Tuning an antibody against YhcF, swap by swap

The starting design is an antibody Fv that sits across a mostly helical, acid-rich patch of YhcF, a GntR-family transcriptional regulator from Ignavigranum ruoffiae. All structures and binding effects here are computed, not measured, and may be mistaken.

Target: MKFDAQIPIYQQLIHQFKLAFVRGAYQPGASLPSRREIAQQLKINPNTVQKAFKEMEEQALIVTQANVPSQLTTDPERLAQLREEMVGQAVSQFVKEIRAMHISRQEAIEYLNKAEWSESVDDQD

Starting design: VH: EVQLVESGGGLVQPGGSLRLSCAASGFFVLSRVIHWVRQAPGKGLEWVAGIYAYKGYTYYADSVKGRFTISADTSKNTAYLQMNSLRAEDTAVYYCARKNYANKGIKIYWGQGTLVTVSS VL: DIQMTQSPSSLSASVGDRVTITCRASQDIRDRLAWYQQKPGKAPKLLISWADRLSSGVPSRFSGSGSGTDFTLTISSLQPEDFATYYCQQWQEIPYTFGQGTKVEIK

Predicted complex (target, then binder):
Amino acid sequence: MKFDAQIPIYQQLIHQFKLAFVRGAYQPGASLPSRREIAQQLKINPNTVQKAFKEMEEQALIVTQANVPSQLTTDPERLAQLREEMVGQAVSQFVKEIRAMHISRQEAIEYLNKAEWSESVDDQD
Amino acid sequence: EVQLVESGGGLVQPGGSLRLSCAASGFFVLSRVIHWVRQAPGKGLEWVAGIYAYKGYTYYADSVKGRFTISADTSKNTAYLQMNSLRAEDTAVYYCARKNYANKGIKIYWGQGTLVTVSS
Amino acid sequence: DIQMTQSPSSLSASVGDRVTITCRASQDIRDRLAWYQQKPGKAPKLLISWADRLSSGVPSRFSGSGSGTDFTLTISSLQPEDFATYYCQQWQEIPYTFGQGTKVEIK
């Protein structure tokens, strides 16, 4: 995983977990890797991982109990909202770029209808 | 400007059927969990059913399981509650609702309610 | 299903009184507890979520406490607009069940 120096590492980590949750890399209630494992694998400060986990817990995305690995929420409403938020972020970025080219909403929809859906999404760094 | 609008309530005889609609605007019904909650006259609130259409999950209270069916039509952005084998105790105002997580907890979007009366 | 039991079912109080309503869950729901206010002819209004977090625009005279199975809603100084029916609801797991309600009436 590559980190953008312009964005706090803990925010980038949260974003990657959110993507993993939306794409189903974790089943509801599944255990996440330990904070220590993540810090070692990514070669980052353990406190940064702890901050990311604390924020995800405050957002009700994960549940943490003493002496148990943190787990993805089982709440279908929270997961539904996460998915909607993540899709909304992608759409918002698309609209921002399209409007900068002075392309109308109707033309943008036509481009989306013609787009080849089989292309993989570029990995972000 | 999330809005939910119920319709389809009315008078029906015991054993009859009725279908309620919950038309949504400001969000996609496919993408969220839609709930039905009812309140009998002079009684408290009772959660009835829920649907998360994207995953195909449906949920029912024991009091209605086997008699009610929740569904969604994503092309009309509408959730439905099909109520069969109606009983007098199903008489209530029926609300549809959607929950949202916010910085200070949760927010609930309620419809205005639709009255169902089950009477001979 | 998780059963929610409120106490009392009704109470009479005067403006300025401190009012306390309790809610008990049949099993551990941690802090997944909400309190609603409902006035006749209107949809319920969310007052408190996460057992103790006030919703935006809710007066500070309302407070919630508790975790696990026992929860309390307190109105520190009852106002004329607070005469209503109050419900607790668990959202630990579907089905999201409600308590029976507590009607707060003018003495």
């Amino acid at each position: 995983m590559k980190f953008d120096a312009q964005i706090p590492i803990y925010q980038q980590l949260i974003h990657q977990f959110k993507l993993a949750f939306v794409r189903g890399a974790y089943q509801p209630g599944a255990s996440l890797p330990s904070r220590r494992e993540i810090a070692q694998q990514l070669k980052i400060n353990p406190n940064t991982v702890q901050k990311a986990f604390k924020e995800m817990e405050e957002q009700a995305l994960i549940v943490t109990q003493a002496n148990v690995p943190s787990q993805l929420t089982t709440d279908p409403e929270r997961l539904a909202q996460l998915r909607e938020e993540m899709v909304g972020q992608a759409v918002s970025q698309f609209v921002k770029e399209i409007r900068a080219m002075h392309i109308s909403r109707q033309e943008a929809i036509e481009y989306l209808n013609k787009a080849e859906w089989s292309e993989s999404v570029d990995d972000q760094d | 400007e999330v809005q939910l609008v119920e319709s389809g309530g009315g008078l029906v005889q015991p054993g009859g059927s009725l279908r309620l609609s919950c038309a949504a605007s400001g969000f996609f019904v496919l993408s969220r969990v839609i709930h039905w909650v009812r309140q009998a006259p002079g009684k408290g609130l009772e959660w009835v059913a829920g649907i998360y259409a994207y995953k195909g999950y449906t949920y029912y209270a024991d009091s209605v399981k086997g008699r009610f069916t929740i569904s969604a039509d994503t092309s009309k952005n509408t959730a439905y509650l099909q109520m069969n084998s109606l009983r007098a105790e199903d008489t209530a105002v029926y609300y549809c609702a959607r929950k949202n997580y916010a910085n200070k907890g949760i927010k609930i979007y309620w419809g205005q309610g639709t009255l169902v009366t089950v009477s001979s | 299903d998780i059963q929610m039991t409120q106490s009392p079912s009704s109470l009479s109080a005067s403006v300025g009184d401190r009012v306390t309503i309790t809610c008990r869950a049949s099993q551990d729901i941690r802090d997944r507890l909400a309190w609603y206010q409902q006035k006749p002819g209107k949809a319920p209004k969310l007052l408190i979520s996460w057992a103790d977090r006030l919703s935006s625009g809710v007066p500070s005279r309302f407070s919630g406490s508790g975790s696990g199975t026992d929860f309390t809603l307190t109105i520190s100084s009852l106002q004329p607009e607070d005469f209503a029916t109050y419900y607790c609801q668990q959202w630990q797991e579907i089905p999201y069940t409600f308590g029976q309600g507590t009607k707060v009436e003018i003495k």

Binder residues carry H: or L: for the heavy or light chain, numbered sequentially rather than by an antibody scheme. Unprefixed residues belong to the target. The three heavy-chain CDR loops gather around the helix running from Pro76 to Glu84, while the light chain reaches Ala60, Val63 and Asp75 in neighbouring loops. Each design is built on, and compared with, the best so far: the incumbent.

1. In CDR-H1, H:Phe28 grazes Glu84 and H:Val33 rests against Pro76 and Glu77. Which way, if any, does H:Phe28Leu + H:Val33Phe move binding? Prediction: sharply upward, and this becomes the incumbent. H:Leu28 still only grazes Glu84, but H:Phe33 extends to Ala80, so better coverage of the helix is the likelier cause. L:Tyr96 now hydrogen-bonds to Glu77, while H:Lys99 loses its salt bridge to Asp75.

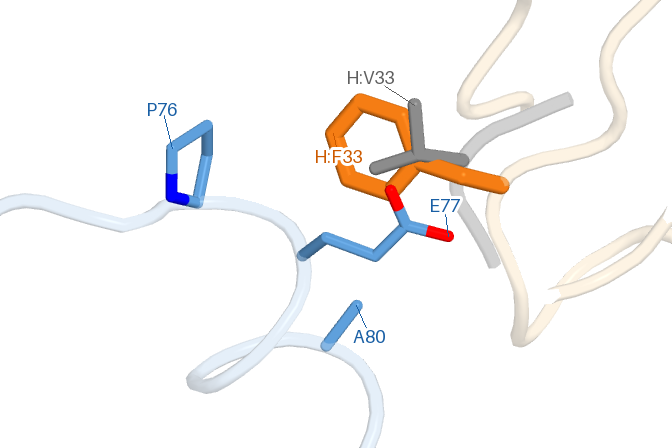
H:Val33Phe beside Pro76, Glu77 and Ala80, with the old side chain gray, the new one orange and target residues blue. Dashes in these pictures mark polar contacts in a single prediction; some don't hold up in repeat predictions, and the text doesn't count them.

2. H:Phe33 covers Pro76, Glu77 and Ala80, while H:Asn103 in CDR-H3 has no lasting contact. Is H:Phe33Ile + H:Asn103Arg deleterious to binding? Prediction: no, it is about neutral. H:Arg103 forms a salt bridge with Glu55, but H:Ile33 falls short of Ala80 and H:Lys99 loses its bridge to Glu77. Gains and losses may cancel.

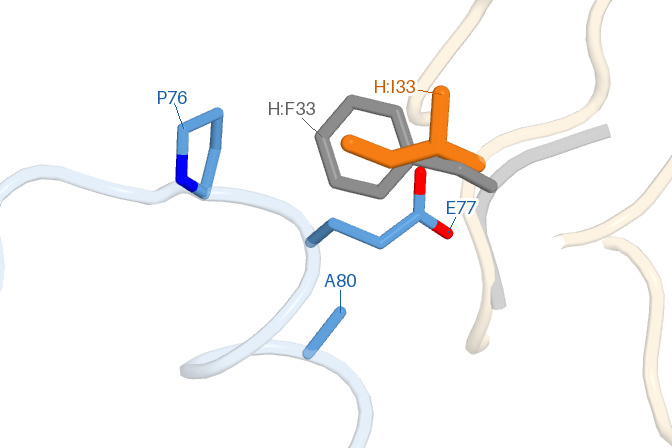
H:Phe33Ile near Pro76, Glu77 and Ala80.

3. H:Tyr52 in CDR-H2 leans on Ala80, and L:Trp50 in CDR-L2 on Ala60. Is H:Tyr52Ser + L:Trp50Ile a stronger binder than the incumbent? Prediction: no, far weaker. Neither replacement holds a contact, though H:Lys104 picks up Glu58. Alanines offer so little side chain that the binder probably needs broad rings to reach and cover them.

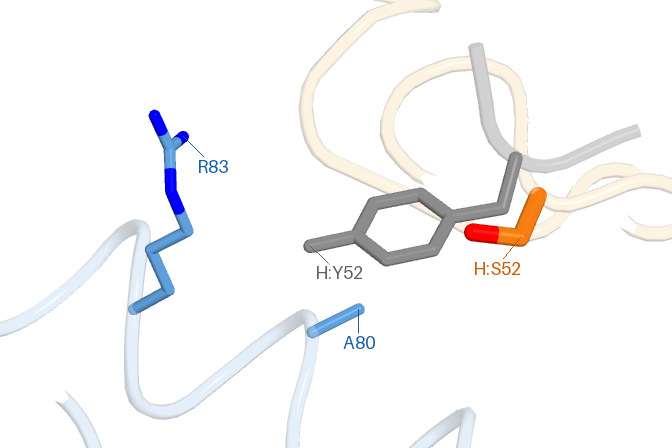
H:Tyr52Ser with Ala80 and Arg83.

4. H:Tyr52 meets Ala80, H:Tyr59 brushes Pro76, and L:Tyr96 hydrogen-bonds to Glu77. H:Tyr101 lies along Glu77, Arg78 and Gln81, bonding to Asp75 and, through a backbone hydrogen bond, to Gln81. How does H:Tyr52Asp + H:Tyr59Phe + H:Tyr101Phe + L:Tyr96Trp compare? Prediction: it probably underperforms the incumbent by a wide margin. H:Asp52 and H:Phe59 lose contact, and L:Trp96 merely skims Glu77. H:Phe101 stays seated but lacks the hydroxyl for Asp75. Any of these losses could contribute.

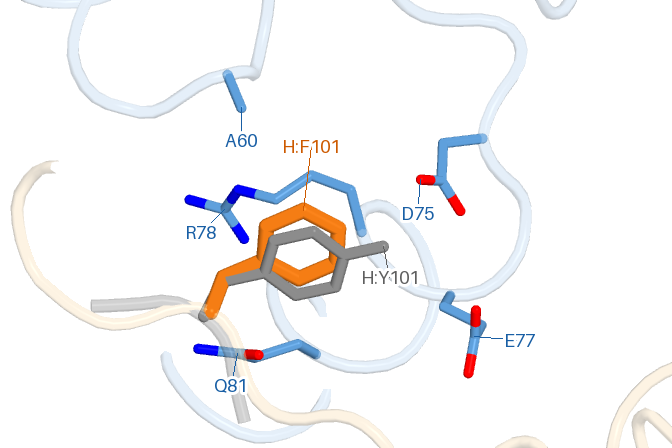
H:Tyr101Phe among Ala60, Asp75, Glu77, Arg78 and Gln81.

5. H:Arg32 hydrogen-bonds to Gln81 and forms a salt bridge with Glu84, and L:Arg30 touches Val63. H:Tyr101 and L:Tyr96 bond to Asp75 and Glu77, respectively. Is H:Arg32Phe + H:Tyr101His + L:Arg30Tyr + L:Tyr96Phe favourable for binding? Prediction: strongly unfavourable. The complex cannot be modelled reliably, so the new contacts are unknown. Removing several partners of the target's acids at once is a plausible cause.

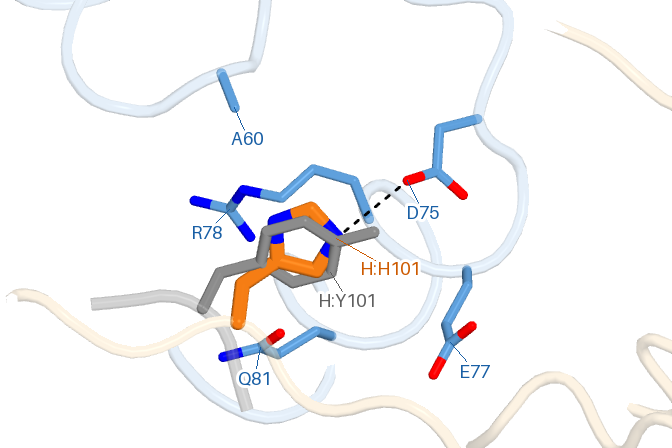
H:Tyr101His with Asp75, Glu77, Arg78 and Gln81.

6. H:Phe27 grazes Glu84, and H:His35 presses against Glu77 and hydrogen-bonds to it. Is H:Phe27Leu + H:His35Gln positive, negative or null for affinity? Prediction: negative, most likely. Neither new residue keeps a contact. H:Arg32 gains a bridge to Glu77 but loses its bond to Gln81, H:Phe33 leaves Ala80, and H:Tyr54 loses its bond to Arg83. This suggests the heavy chain shifts into a poorer fit.

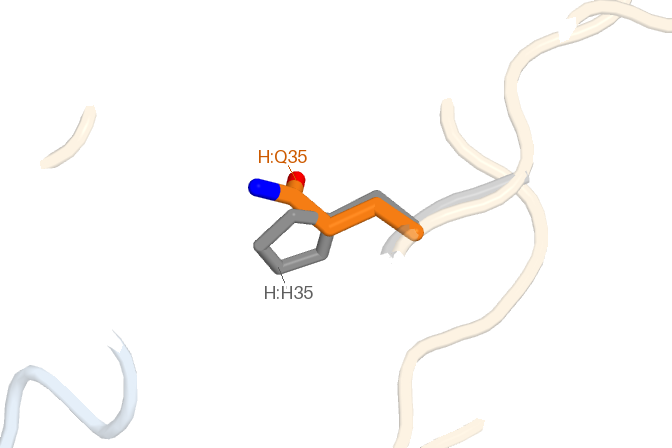
H:His35Gln, with the old binder laid onto the new pose and no target residue near enough to draw.

7. H:Ser31 skims Ala80, Arg83 and Glu84, and H:Tyr54 lies against Arg83 with a hydrogen bond. H:Asn100 brushes Gln81, and L:Trp50 covers Ala60. Where does H:Ser31Lys + H:Tyr54Gln + H:Asn100Tyr + L:Trp50Tyr take binding? Prediction: downward. The new tyrosines contact Gln81 and Ala60, but H:Gln54 scarcely reaches Arg83. H:Lys31 pairs with Glu84 uncomfortably close to the positive Arg83, while H:Arg32 loses that bridge and its hold on Gln81. The lysine may be displacing a better partner.

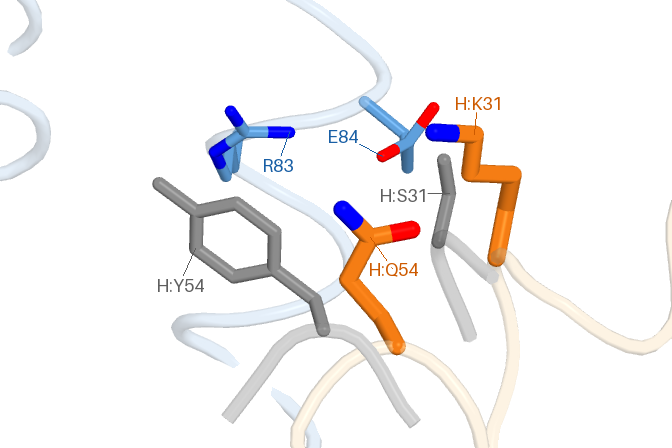
H:Ser31Lys and H:Tyr54Gln beside Arg83 and Glu84.

8. H:Ser31 and H:Tyr54 sit by Arg83, H:Lys99 forms a salt bridge with Glu77, and L:Arg32 grazes Ala60. Does H:Ser31Gln + H:Tyr54Leu + H:Lys99Gly + L:Arg32His harm binding? Prediction: yes, it is severely deleterious. No dependable arrangement emerges. Glycine cannot replace the charge that meets Glu77, nor leucine the ring against Arg83, but the blame cannot be divided.

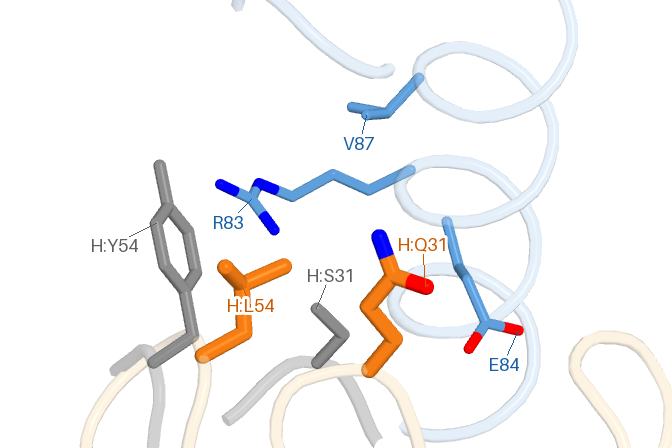
H:Ser31Gln and H:Tyr54Leu laid onto the earlier pose, near Arg83, Glu84 and Val87.

9. H:Arg32 holds Gln81 and Glu84, next to H:Phe33 on Pro76, Glu77 and Ala80. Does H:Arg32Phe + H:Phe33Val bind more strongly than the incumbent? Prediction: no, much more weakly, and its placement is uncertain. Valine restores the starting residue and presumably gives back the earlier gain. Since the starting design docks with that valine, losing the arginine's polar contacts is the likelier reason this one fails to settle.

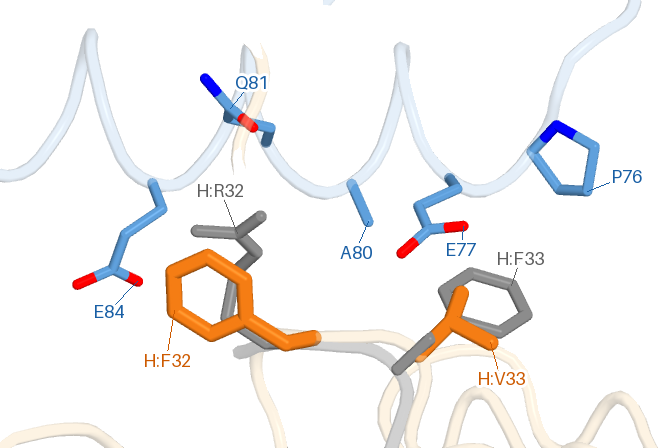
H:Arg32Phe and H:Phe33Val along Pro76, Glu77, Ala80, Gln81 and Glu84.

10. H:Arg32 pairs with Glu84, H:Lys99 and L:Tyr96 with Glu77, and L:Trp50 with Ala60. How does H:Arg32Asn + H:Lys99Asp + L:Trp50Tyr + L:Tyr96Asn fare? Prediction: it probably falls far below the incumbent. The modelling finds no trustworthy binding mode. The swaps remove positive charges and put an aspartate where Glu77 would face it, which likely turns attraction into repulsion.

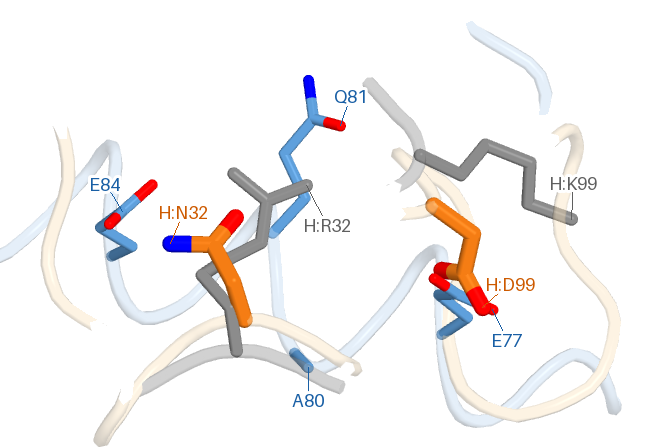
H:Arg32Asn and H:Lys99Asp laid onto the earlier pose, by Glu77, Ala80, Gln81 and Glu84.

11. H:Arg32 and H:Tyr101 both engage Gln81, and reach Glu84 and Asp75, respectively. Is H:Arg32Lys + H:Tyr101Asn favourable or unfavourable? Prediction: very unfavourable, with no well-defined complex. Lysine keeps the charge but lacks arginine's flat, multi-donor tip, and asparagine has neither the reach nor the surface of tyrosine. Either shortfall could be decisive.

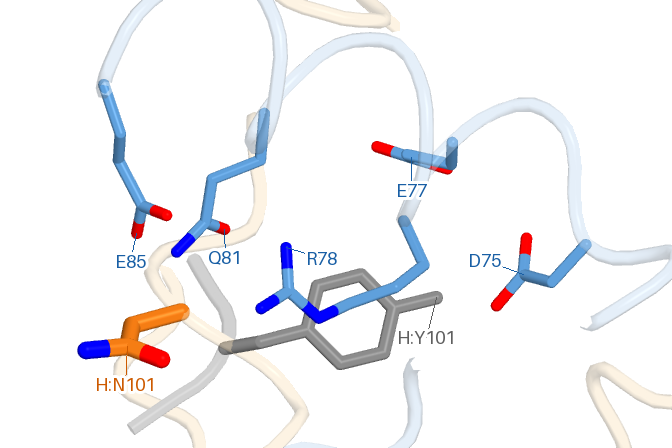
H:Tyr101Asn laid onto the earlier pose, near Asp75, Glu77, Arg78 and Gln81.

12. L:Arg32 in CDR-L1 just reaches Ala60, and L:Tyr96 in CDR-L3 hydrogen-bonds to Glu77. How does L:Arg32Tyr + L:Tyr96Ser rate for affinity? Prediction: null, most likely, so the incumbent stays. L:Tyr32 brushes Val63, Thr73 and Asp75, while L:Ser96 makes no lasting contact. Either the bond to Glu77 is dispensable or the new ring makes up for it.

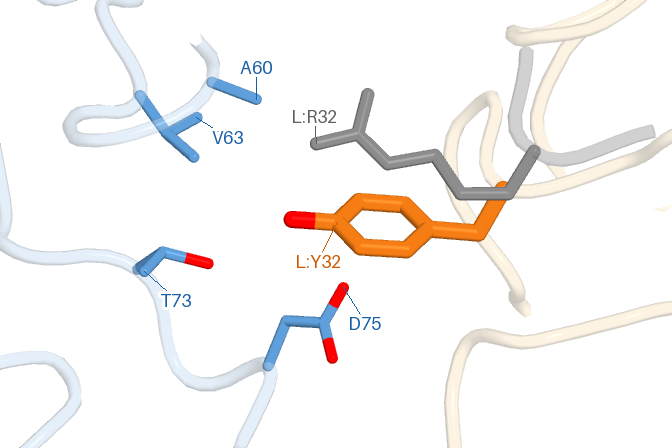
L:Arg32Tyr with Ala60, Val63, Thr73 and Asp75.

13. H:His35 hydrogen-bonds to Glu77, and H:Tyr59 lightly touches Pro76. In what direction does H:His35Phe + H:Tyr59Met move binding? Prediction: steeply downward. H:Phe35 only skims Glu77 and H:Met59 loses contact. L:Tyr96 also gives up Glu77, and H:Phe33 leaves Ala80, despite some gains elsewhere. Taken with the glutamine variant, this suggests Glu77 needs a precisely placed hydrogen-bond donor here.

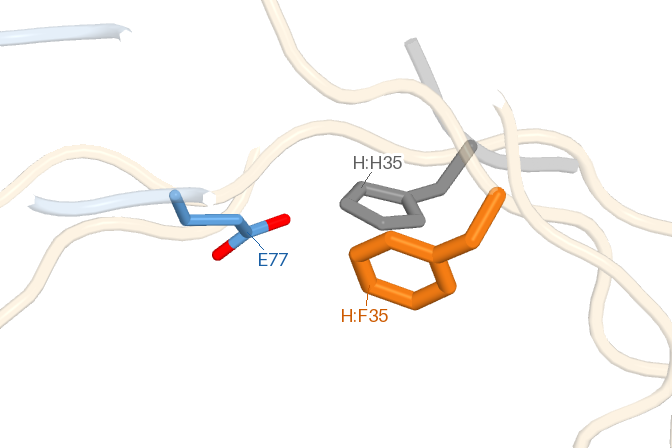
H:His35Phe next to Glu77.

14. H:Tyr52 rests on Ala80, and H:Tyr101 runs along the helix to bond with Asp75. Is H:Tyr52Met + H:Tyr101Trp deleterious? Prediction: yes, heavily. H:Met52 touches Pro76, Leu79 and Ala80, and H:Trp101 keeps the helix contacts, but the hydrogen bond to Asp75 goes. So do those from H:Tyr54 to Arg83 and L:Tyr96 to Glu77. Extra nonpolar contact apparently cannot pay for these polar losses.

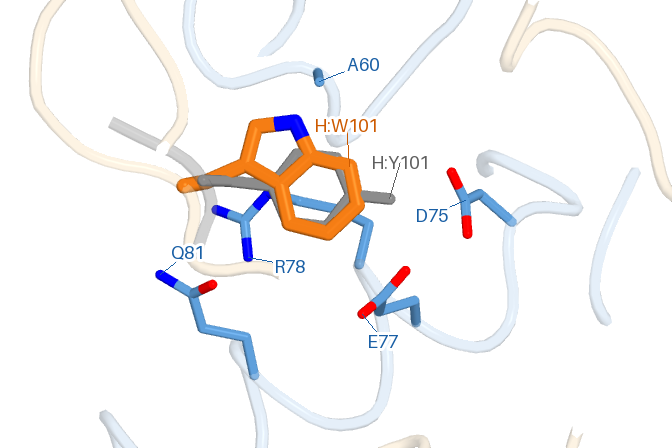
H:Tyr101Trp among Ala60, Asp75, Glu77, Arg78 and Gln81.

15. H:Asn103 has no steady partner, and L:Arg32 grazes Ala60. Is H:Asn103Arg + L:Arg32Tyr a stronger binder than the incumbent? Prediction: yes, stronger, and both swaps carry forward. H:Arg103 bridges to Glu55, while L:Tyr32 brushes Thr73 and Asp75. The salt bridge is the clearest addition, though neither swap is tested alone. In designs 2 and 12, their companion swaps may have masked a benefit.

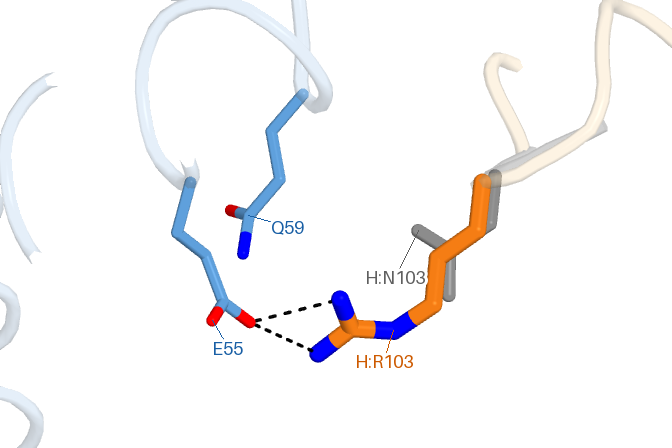
H:Asn103Arg with Glu55 and Gln59.

16. H:Ala102 and H:Lys104 in CDR-H3, and L:Gln92 and L:Pro95 in CDR-L3, have no lasting target contacts. How does H:Ala102Leu + H:Lys104Gly + L:Gln92Lys + L:Pro95Glu compare? Prediction: it probably outperforms the incumbent, and takes its place. H:Gly104 forms a backbone-to-backbone hydrogen bond with Glu58, which H:Leu102 grazes, perhaps because glycine's flexibility lets the loop settle closer. L:Arg53 gains a bridge to Glu58, L:Arg30 meets Val63, and L:Ile94 meets Pro76. The new light-chain residues make no steady contact, so any contribution from them is unexplained.

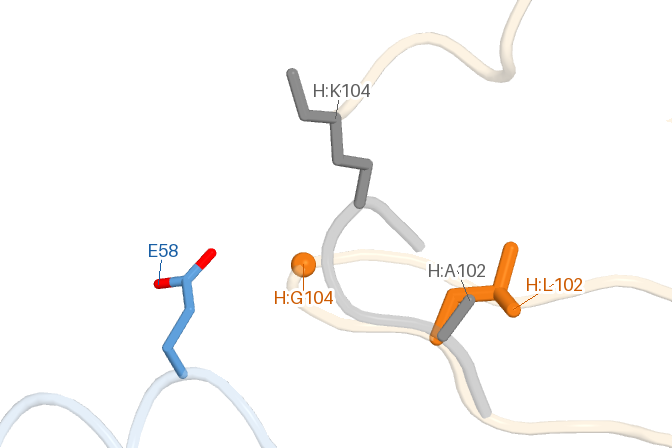
H:Lys104Gly and H:Ala102Leu beside Glu58.

17. H:Phe33 and H:His35 meet Glu77, H:Tyr54 lies against Arg83, and H:Tyr101 bonds to Asp75. Is H:Phe33Val + H:His35Tyr + H:Tyr54Ile + H:Tyr101Glu favourable? Prediction: deeply unfavourable. The binder cannot be placed with confidence. Much of the aromatic surface disappears, and a glutamate near Asp75 and Glu77 would probably be repelled.

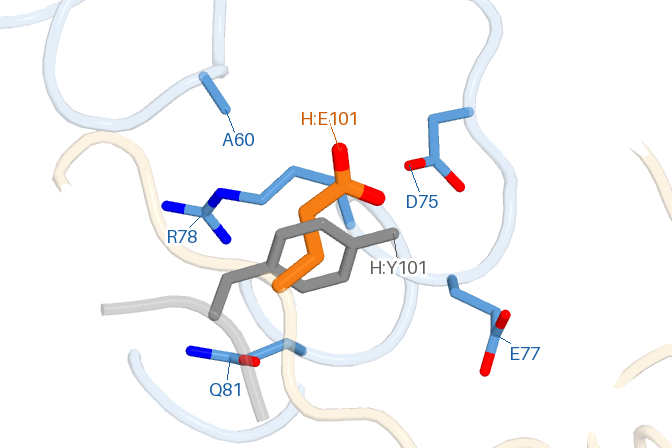
H:Tyr101Glu laid onto the earlier pose, near Asp75, Glu77, Arg78 and Gln81.

The best overall is design 16, which also inherits the swaps of designs 1 and 15. It is predicted to bind far better than the start, with a confidently modelled interface.

Final design: VH: EVQLVESGGGLVQPGGSLRLSCAASGFLVLSRFIHWVRQAPGKGLEWVAGIYAYKGYTYYADSVKGRFTISADTSKNTAYLQMNSLRAEDTAVYYCARKNYLRGGIKIYWGQGTLVTVSS VL: DIQMTQSPSSLSASVGDRVTITCRASQDIRDYLAWYQQKPGKAPKLLISWADRLSSGVPSRFSGSGSGTDFTLTISSLQPEDFATYYCQQWKEIEYTFGQGTKVEIK

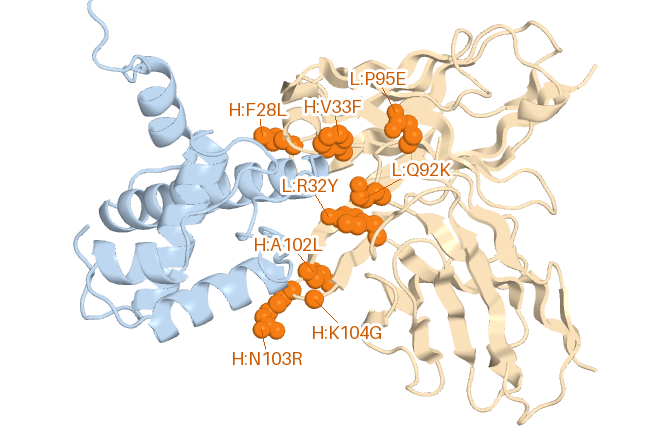
The final complex, with the target pale blue, the binder pale orange, and side chains that differ from the start as orange spheres.

So what does this target want? The predictions favor positive charges and hydrogen-bond donors matched to its acids: H:Arg32 for Gln81 and Glu84, H:His35 and H:Lys99 for Glu77, and H:Tyr101 for Asp75. They also favor broad aromatic rings, with H:Phe33 over Pro76, Glu77 and Ala80, H:Tyr52 on Ala80, H:Tyr54 against Arg83 and L:Trp50 on Ala60. The edge of the site offers further predicted gains, through H:Arg103 at Glu55, and the H:Gly104 backbone and L:Arg53 at Glu58. L:Tyr96 looks more negotiable.

The predictions argue against acids facing Asp75 or Glu77, a lysine crowding Arg83, and shrinking the rings. Even conservative replacements of H:Arg32 or H:Tyr101 appear only in losing designs. Because swaps always come in groups, each position's role remains an inference, but the favored course is to keep the polar core, fill the space beside it, and add contacts at the rim.